Client: How does a nanobody grip a surface where exposed aromatic rings sit among positive charges and polar side chains? My target is a bacterial MGMT family protein.

Target sequence: MYSLNLKRKGNCFEEVYKVVRNIPEGKVMTYGQISRILGISPRTVGWALHSNKDPVNVPCHRVVNKDGRIAPGYVFGGQGEQRMKLISEGIEFIDDCHVNKSFIVC

Starting nanobody: EVQLVESGGGLVQPGGSLRLSCAASGGTLSGSSMGWFRQAPGKEREFVAAIDWDDGETAYADSVKGRFTISADNSKNTAYLQMNSLKPEDTAVYYCAKWDFPEISDWGQGTLVTVSS

Predicted starting complex, target first:
């Protein structure tokens, strides 16, 4: 259902945060999954995650790429911090920077 | 890695306009995005606008939609932020950023914008 001028583009970052807030501890989502849920580009998802002002309540560390790769420049303490947060939540890694894909929510 | 240099900041009256520039050197922008953040004294840095270097997709913070326009000039390796209808609340140091999706790879040093009567 489409209207010519009624696309919801305002506050799409808050919609990203709502999705991320609901990622269970011990699971991850991909940028692409969030993109498909919200109908926005994966780049916009990335832009929103960098705008996150509340990393305690919006766990952006639980977002990885399609291959399970954690962010090289995770803004809240770097890649090592993202890795440590995920390990403390029970996530298993297959190498230094890729989570086991079994932890990606379906 | 690239070096990002902002320019165009200054003092302007409410309702005025400024155009910020962010020139990139030392690398390629293909496959990346460019954008602007701002930080007012005593506040957290906040997203302002972003543009994808290849396809021109844009996003804006709600507080600046309709007043600010981000653009890119690929021939000059430069992104621009046209800021119209400026308000005192827009006073901040404006930082240019480059994303190598999904992460920011480079920051500029910032340019001060002051909106005051």
């Amino acid at each position: 259902m489409y209207s010519l001028n009624l696309k919801r583009k305002g506050n799409c970052f808050e919609e990203v945060y709502k999705v991320v807030r609901n990622i269970p501890e011990g699971k991850v989502m991909t940028y692409g999954q969030i993109s498909r849920i919200l109908g926005i580009s994966p780049r916009t998802v990335g832009w929103a995650l960098h705008s996150n002002k509340d990393p305690v309540n919006v766990p952006c560390h639980r977002v990885v790429n399609k291959d399970g790769r954690i962010a090289p420049g995770y803004v809240f303490g770097g890649q090592g911090e993202q890795r440590m947060k995920l390990i403390s939540e029970g996530i298993e890694f297959i190498d230094d920077c890729h989570v086991n894909k079994s932890f990606i929510v379906c | 890695e690239v070096q990002l240099v902002e320019s165009g900041g200054g003092l302007v009256q409410p309702g005025g306009s400024l155009r910020l520039s962010c020139a990139a050197s030392g690398g390629t922008l293909s496959g990346s995005s460019m954008g602007w953040f701002r930080q007012a004294p005593g506040k957290e840095r906040e997203f302002v606008a972003a543009i994808d270097w290849d396809d021109g997709e844009t996003a804006y913070a709600d507080s600046v939609k309709g007043r600010f326009t981000i653009s890119a000039d690929n021939s000059k390796n430069t992104a621009y932020l046209q800021m119209n209808s400026l308000k005192p609340e827009d006073t901040a140091v404006y930082y240019c950023a480059k994303w190598d999706f999904p992460e920011i790879s480079d920051w500029g040093q910032g340019t001060l914008v002051t909106v005051s009567s």

Consultant: The rings need covering while the charges keep their water or find partners. All structures and binding effects here are computed predictions, with no experimental measurements behind them. Numbering runs sequentially along each chain, not by an antibody scheme.

Initially, the binder's S33, A50, A59 and W99 lie against target W47, and W99 also hydrogen-bonds to target H50. In CDR2, the binder's D52, D55 and E57 form salt bridges with target R43.

Client: What does D52E/F101W/E103S do to the binder?

Consultant: The modelled interaction gets weaker. Originally, D52 pairs with target R43, F101 in CDR3 rests on target Y31, P42 and R43, and E103 hydrogen-bonds to target H50. The variant has no reliable placement, so its contacts are unknown. Crowding or a lost hydrogen bond could be responsible.

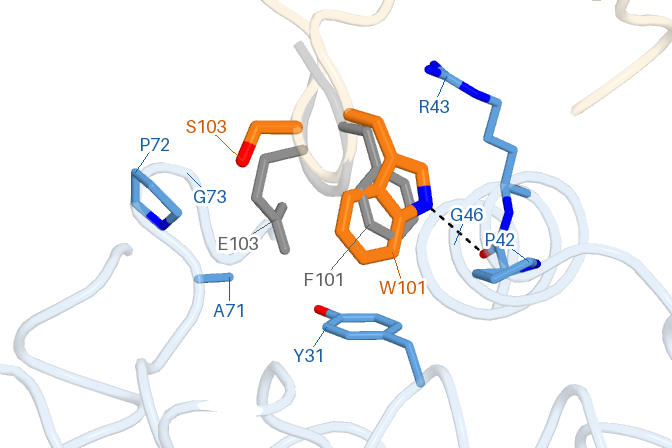
F101W and E103S, with old side chains in gray, new ones in orange and target residues, including Y31, P42, R43 and A71, in blue. Dashes in these pictures mark polar contacts in a single prediction; the text follows the consensus of the predictions, so the two can differ.

Client: And S33N/D52N/D55N?

Consultant: It underperforms the starting design in silico and cannot be positioned with confidence. Asparagine keeps aspartate's shape but drops the charge that pairs D52 and D55 with target R43. That may matter, though S33 in CDR1 also grows beside target W47.

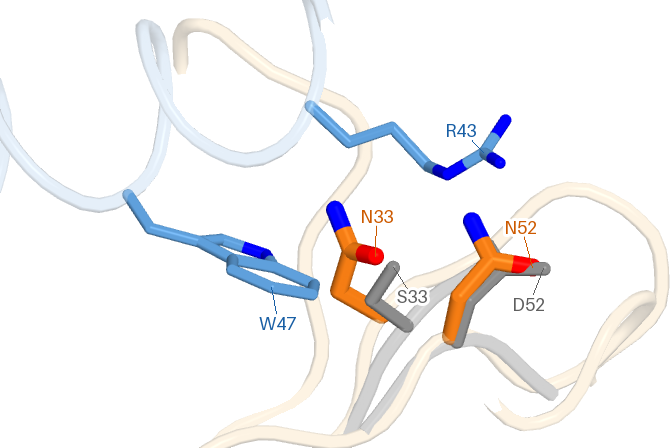
D52N and S33N beside target R43 and W47, with the variant overlaid on the earlier pose.

Client: How does M34I/W99R/P102D fare?

Consultant: The modelled interaction gets much stronger, making this the best design so far. The binder shifts. Where W99 covered target W47 and H50, R99 lies along target R43, G46 and W47 and hydrogen-bonds to the G46 backbone. D102 keeps proline's contact with target Y31, loses its backbone bond to H50, and gains a hydrogen bond to N65 and a salt bridge with R69. The binder's I34 only grazes target W47. The new polar pairings plausibly help, but the mutations arrive together.

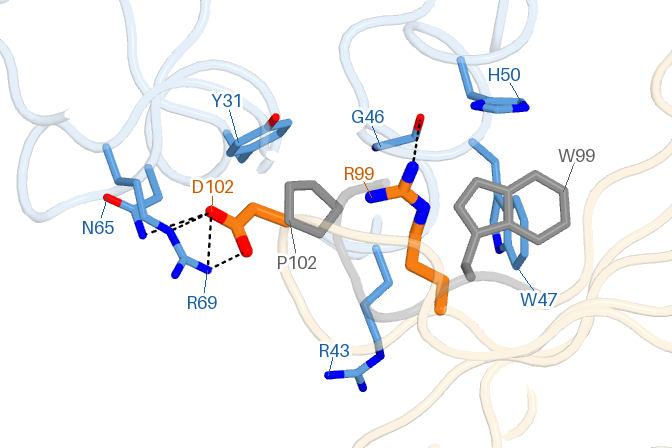
W99R and P102D among target Y31, R43, G46, W47, H50, N65 and R69.

Client: What about D102A on that design?

Consultant: This variant underperforms in silico, so D102 stays. Alanine merely brushes target Y31, A71 and P72, and the bonds to target N65 and R69 disappear. Since nothing else is mutated, this suggests the carboxylate is useful in that polar, positive corner.

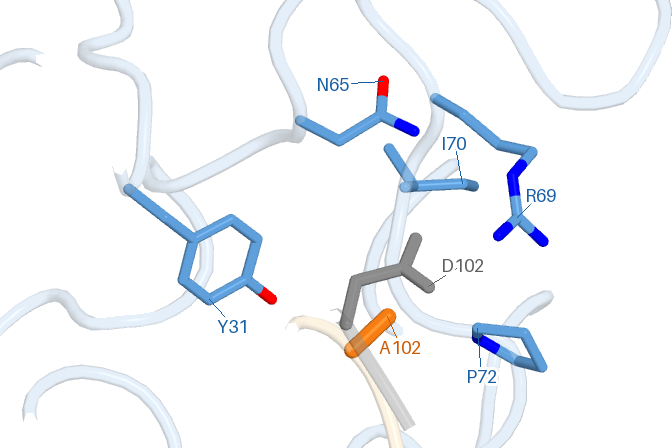
D102A near target Y31, N65, R69 and P72.

Client: And R99G?

Consultant: The modelled interaction gets stronger, and glycine is carried forward. Position 99 loses all steady target contact, and the pose moves. The binder's G31 and S33 give up hydrogen bonds to target R43 and W47, while its D55 regains a salt bridge with R43 and framework E46 regains one with target K53. The benefit seems to come from that rearrangement.

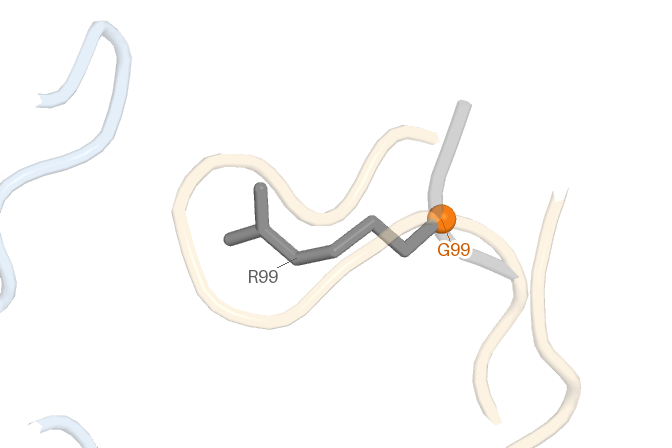
R99G, with the old binder overlaid on the new pose and no target residue close enough to draw.

Client: What happens with S33E/F101Y/I104L?

Consultant: It badly underperforms the best design so far in silico, with no dependable pose. In the current design, F101 nestles against target Y31, R43, G46 and W47, I104 leans on W47, and S33 skims it. An added hydroxyl, different branching or a charge beside that ring could each disturb the fit.

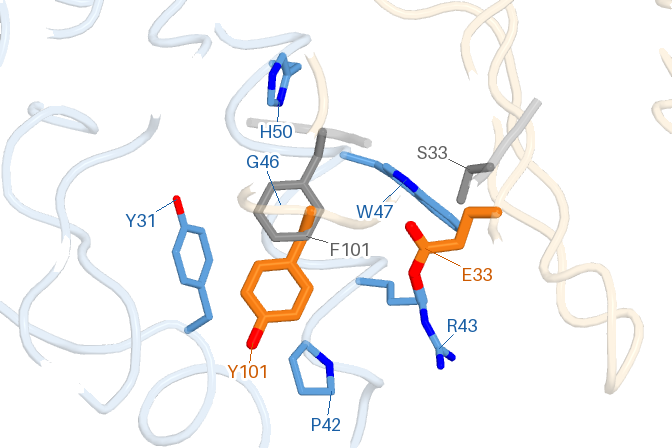
F101Y and S33E with target Y31, P42, R43, G46, W47 and H50.

Client: How about S32D/D54S/D102F?

Consultant: The modelled interaction gets much weaker. Binder positions 32 and 54 make no steady target contact before or after. F102 keeps aspartate's contacts with target A71, P72 and G73 and adds Y31, but cannot form the salt bridge with R69. That loss fits the alanine result, although indirect effects from the other mutations remain possible.

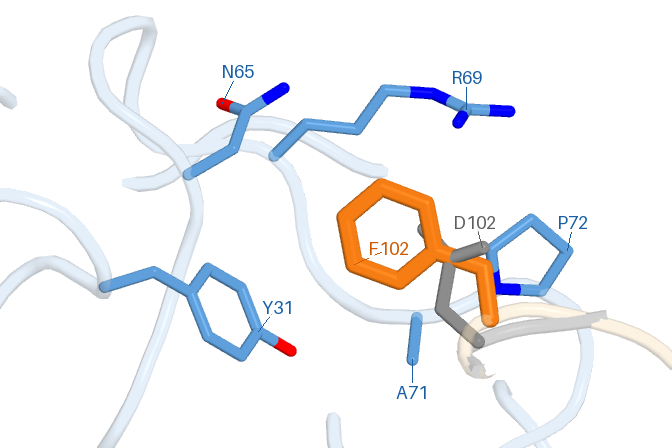
D102F beside target Y31, N65, R69, A71 and P72.

Client: What does S33A do alone?

Consultant: In silico it underperforms by a wide margin, and its placement is uncertain. The binder's S33 only skims target W47 here, so the contacts do not explain why removing a hydroxyl costs so much.

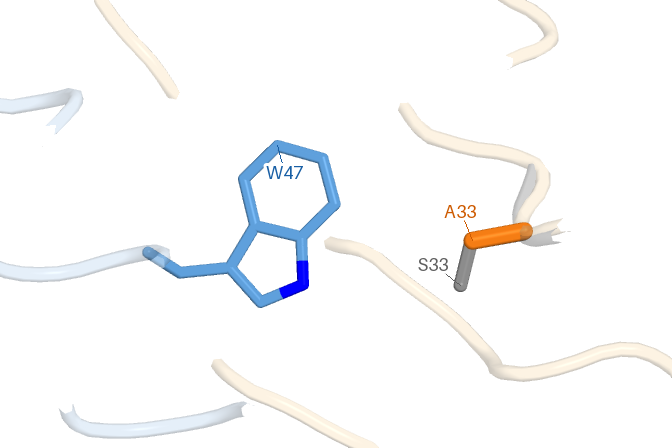
S33A beside target W47, with the variant overlaid on the earlier pose.

Client: And E57G/A59Y/D102H?

Consultant: The modelled interaction again gets much weaker, and no trustworthy pose emerges. The variant removes the carboxylates of E57, which engages target S41 and R43, and D102, which pairs with target R69. It also puts a large ring where A59 meets target W47. Lost charge and crowding are both plausible causes.

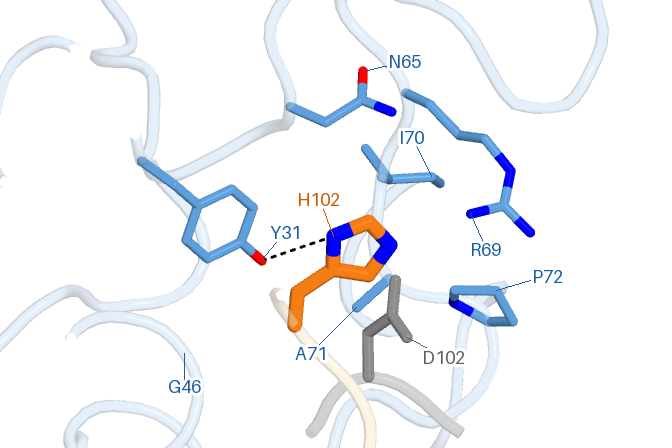
D102H with target Y31, N65, R69, A71 and P72.

Client: What about D52T/E57V/F101I?

Consultant: It heavily underperforms in silico, without a credible binding position. D52 and E57 pair with target R43, which F101 also touches. Their branched, neutral replacements offer no counter-charge, probably leaving that arginine poorly matched, though the loss of the ring may contribute.

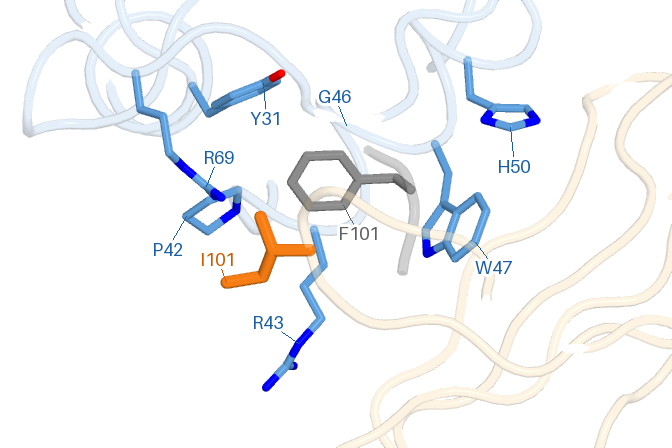
F101I near target Y31, R43, G46 and W47, with the variant overlaid on the earlier pose.

Client: How does S33A/G99R/F101E compare?

Consultant: It outperforms in silico and becomes the best design so far. The pose shifts again. A33 sits against target R43 and W47, and R99, unlike glycine, reaches W47 and the G46 backbone. E101 keeps phenylalanine's contact with target Y31 but trades R43, G46, W47 and H50 for P42 and N65. The binder's D54 replaces D55 as a partner for target R43, and framework F37 meets W47.

Alanine at 33 hurts alone, and arginine at 99 earlier loses to glycine, so their value appears to depend on neighbours and pose. No variant isolates E101.

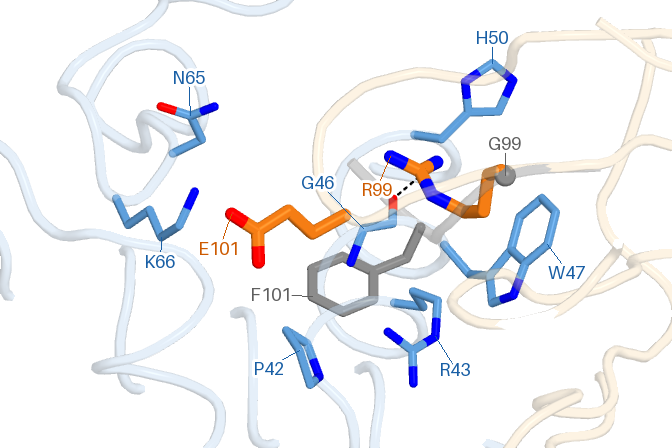
F101E and G99R near target P42, R43, G46, W47 and N65, with the old binder overlaid on the new pose.

Client: What follows from G31N/G35T/R99K?

Consultant: The modelled interaction gets far weaker, leaving no convincing pose. Both CDR1 glycines lie close to the target: G31 bonds through its backbone to target R43, and G35 grazes target W47. Side chains there may not fit. Lysine keeps the charge of R99 but lacks its flat guanidinium group, and may sit differently against target G46 and W47.

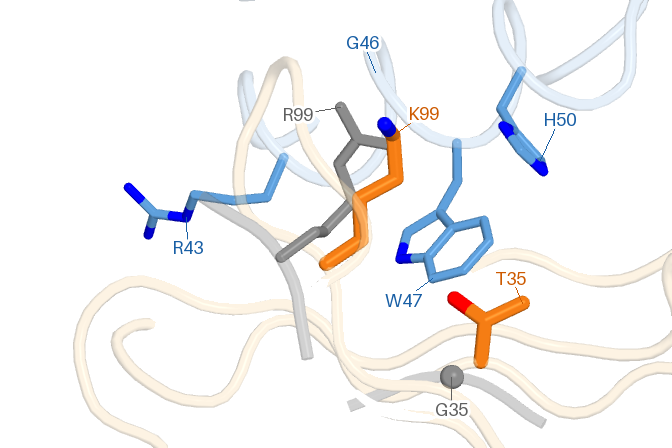
R99K and G35T with target R43, G46, W47 and H50.

Client: And I34R/D52G/R99K?

Consultant: This variant also underperforms severely in silico and cannot be placed reliably. D52G removes the side chain that engages target S41 and R43, and I34R puts a charge at a position that usually faces the nanobody's core. R99K recurs, but never alone, so its share is unknown.

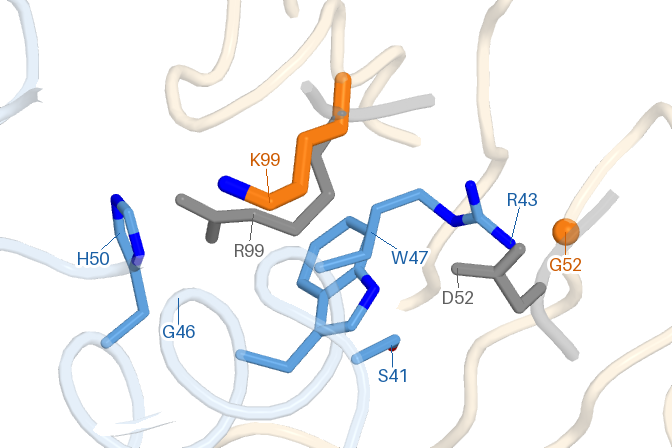
R99K and D52G near target S41, R43, G46 and W47.

Client: What does T28S do?

Consultant: The modelled interaction is essentially unchanged, and T28 stays. Neither side chain at this CDR1 position makes steady target contact, so the methyl group seems unimportant.

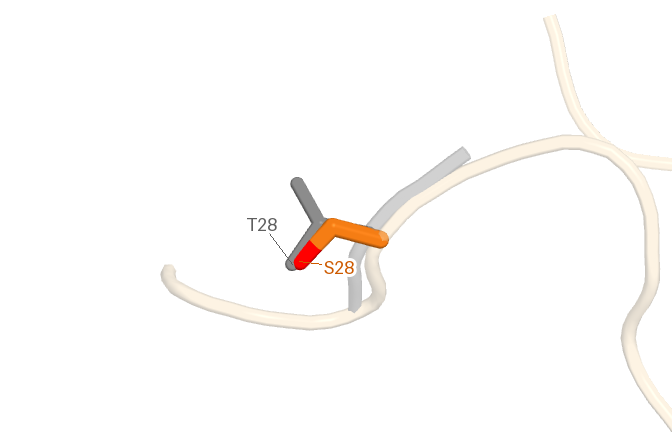
T28S, with no target residue near enough to draw.

Client: How about G31R/R99S/D102E?

Consultant: A much weaker modelled interaction results. R31 loses glycine's backbone bond to target R43. S99 still touches target W47 but no longer bonds to G46. E102 contacts target Y31 and P42 yet misses N65 and R69, suggesting that the right charge also needs the right reach. The binder's D54 loses target R43 too, and new contacts from its E101 and E103 evidently do not compensate.

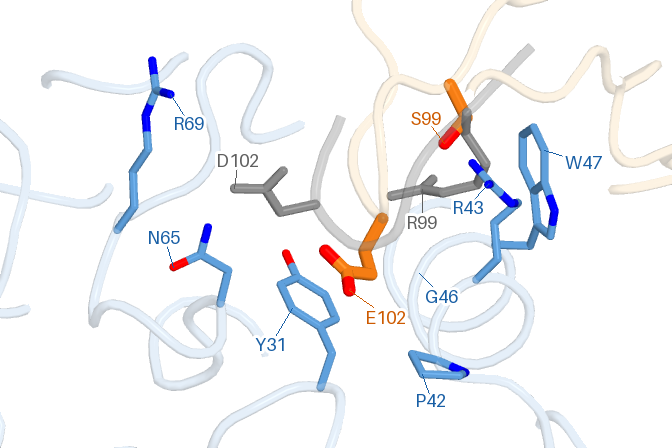
D102E and R99S among target Y31, P42, R43, G46, W47, N65 and R69.

Client: And S105T?

Consultant: It performs about equally in silico, so S105 is kept. This CDR3 position has no steady target contact with either side chain.

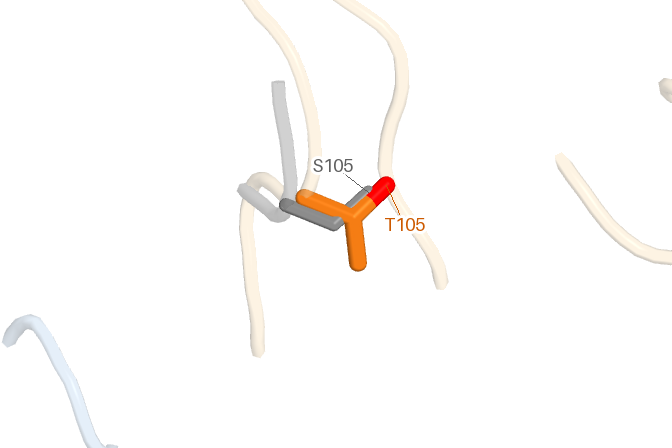
S105T, with no target residue within drawing range.

Client: Which design comes out best overall?

Consultant: The one carrying S33A/M34I/W99R/F101E/P102D. It far outperforms the start in silico, with a confidently predicted interface.

Final nanobody: EVQLVESGGGLVQPGGSLRLSCAASGGTLSGSAIGWFRQAPGKEREFVAAIDWDDGETAYADSVKGRFTISADNSKNTAYLQMNSLKPEDTAVYYCAKRDEDEISDWGQGTLVTVSS

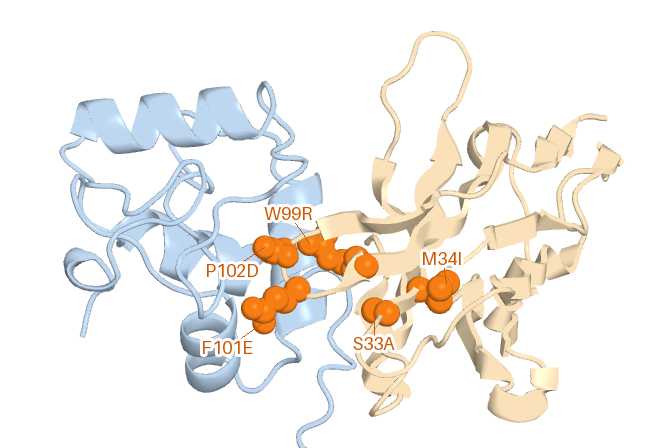
The final complex, with the target in pale blue, the binder in pale orange and side chains that differ from the start as orange spheres.

Client: So what does this target want from a binder?

Consultant: The predictions favor nonpolar cover for its rings and well-placed acids for its arginines. Target W47 is covered by the binder's small A33 and A50 and hydrophobic F37, F47 and I104, with F37 and I104 also reaching target H50. Target R43 takes salt bridges from binder D52 and D54 and a backbone bond from G31, while binder E57 hydrogen-bonds to target S41 and T44.

In CDR3, aspartate at 102, facing target N65 and R69, has the most direct support. The predictions favor R99, along target G46 and W47, in combination with A33 and with E101, which rests against target Y31, P42 and N65. Binder positions 28 and 105 tolerate conservative swaps.

Avoid replacing D102, and be wary of stripping the CDR2 acids or enlarging the CDR1 glycines at 31 and 35, though those last warnings rest on combined mutations. Above all, do not assume that a side chain favored in one pose will suit another.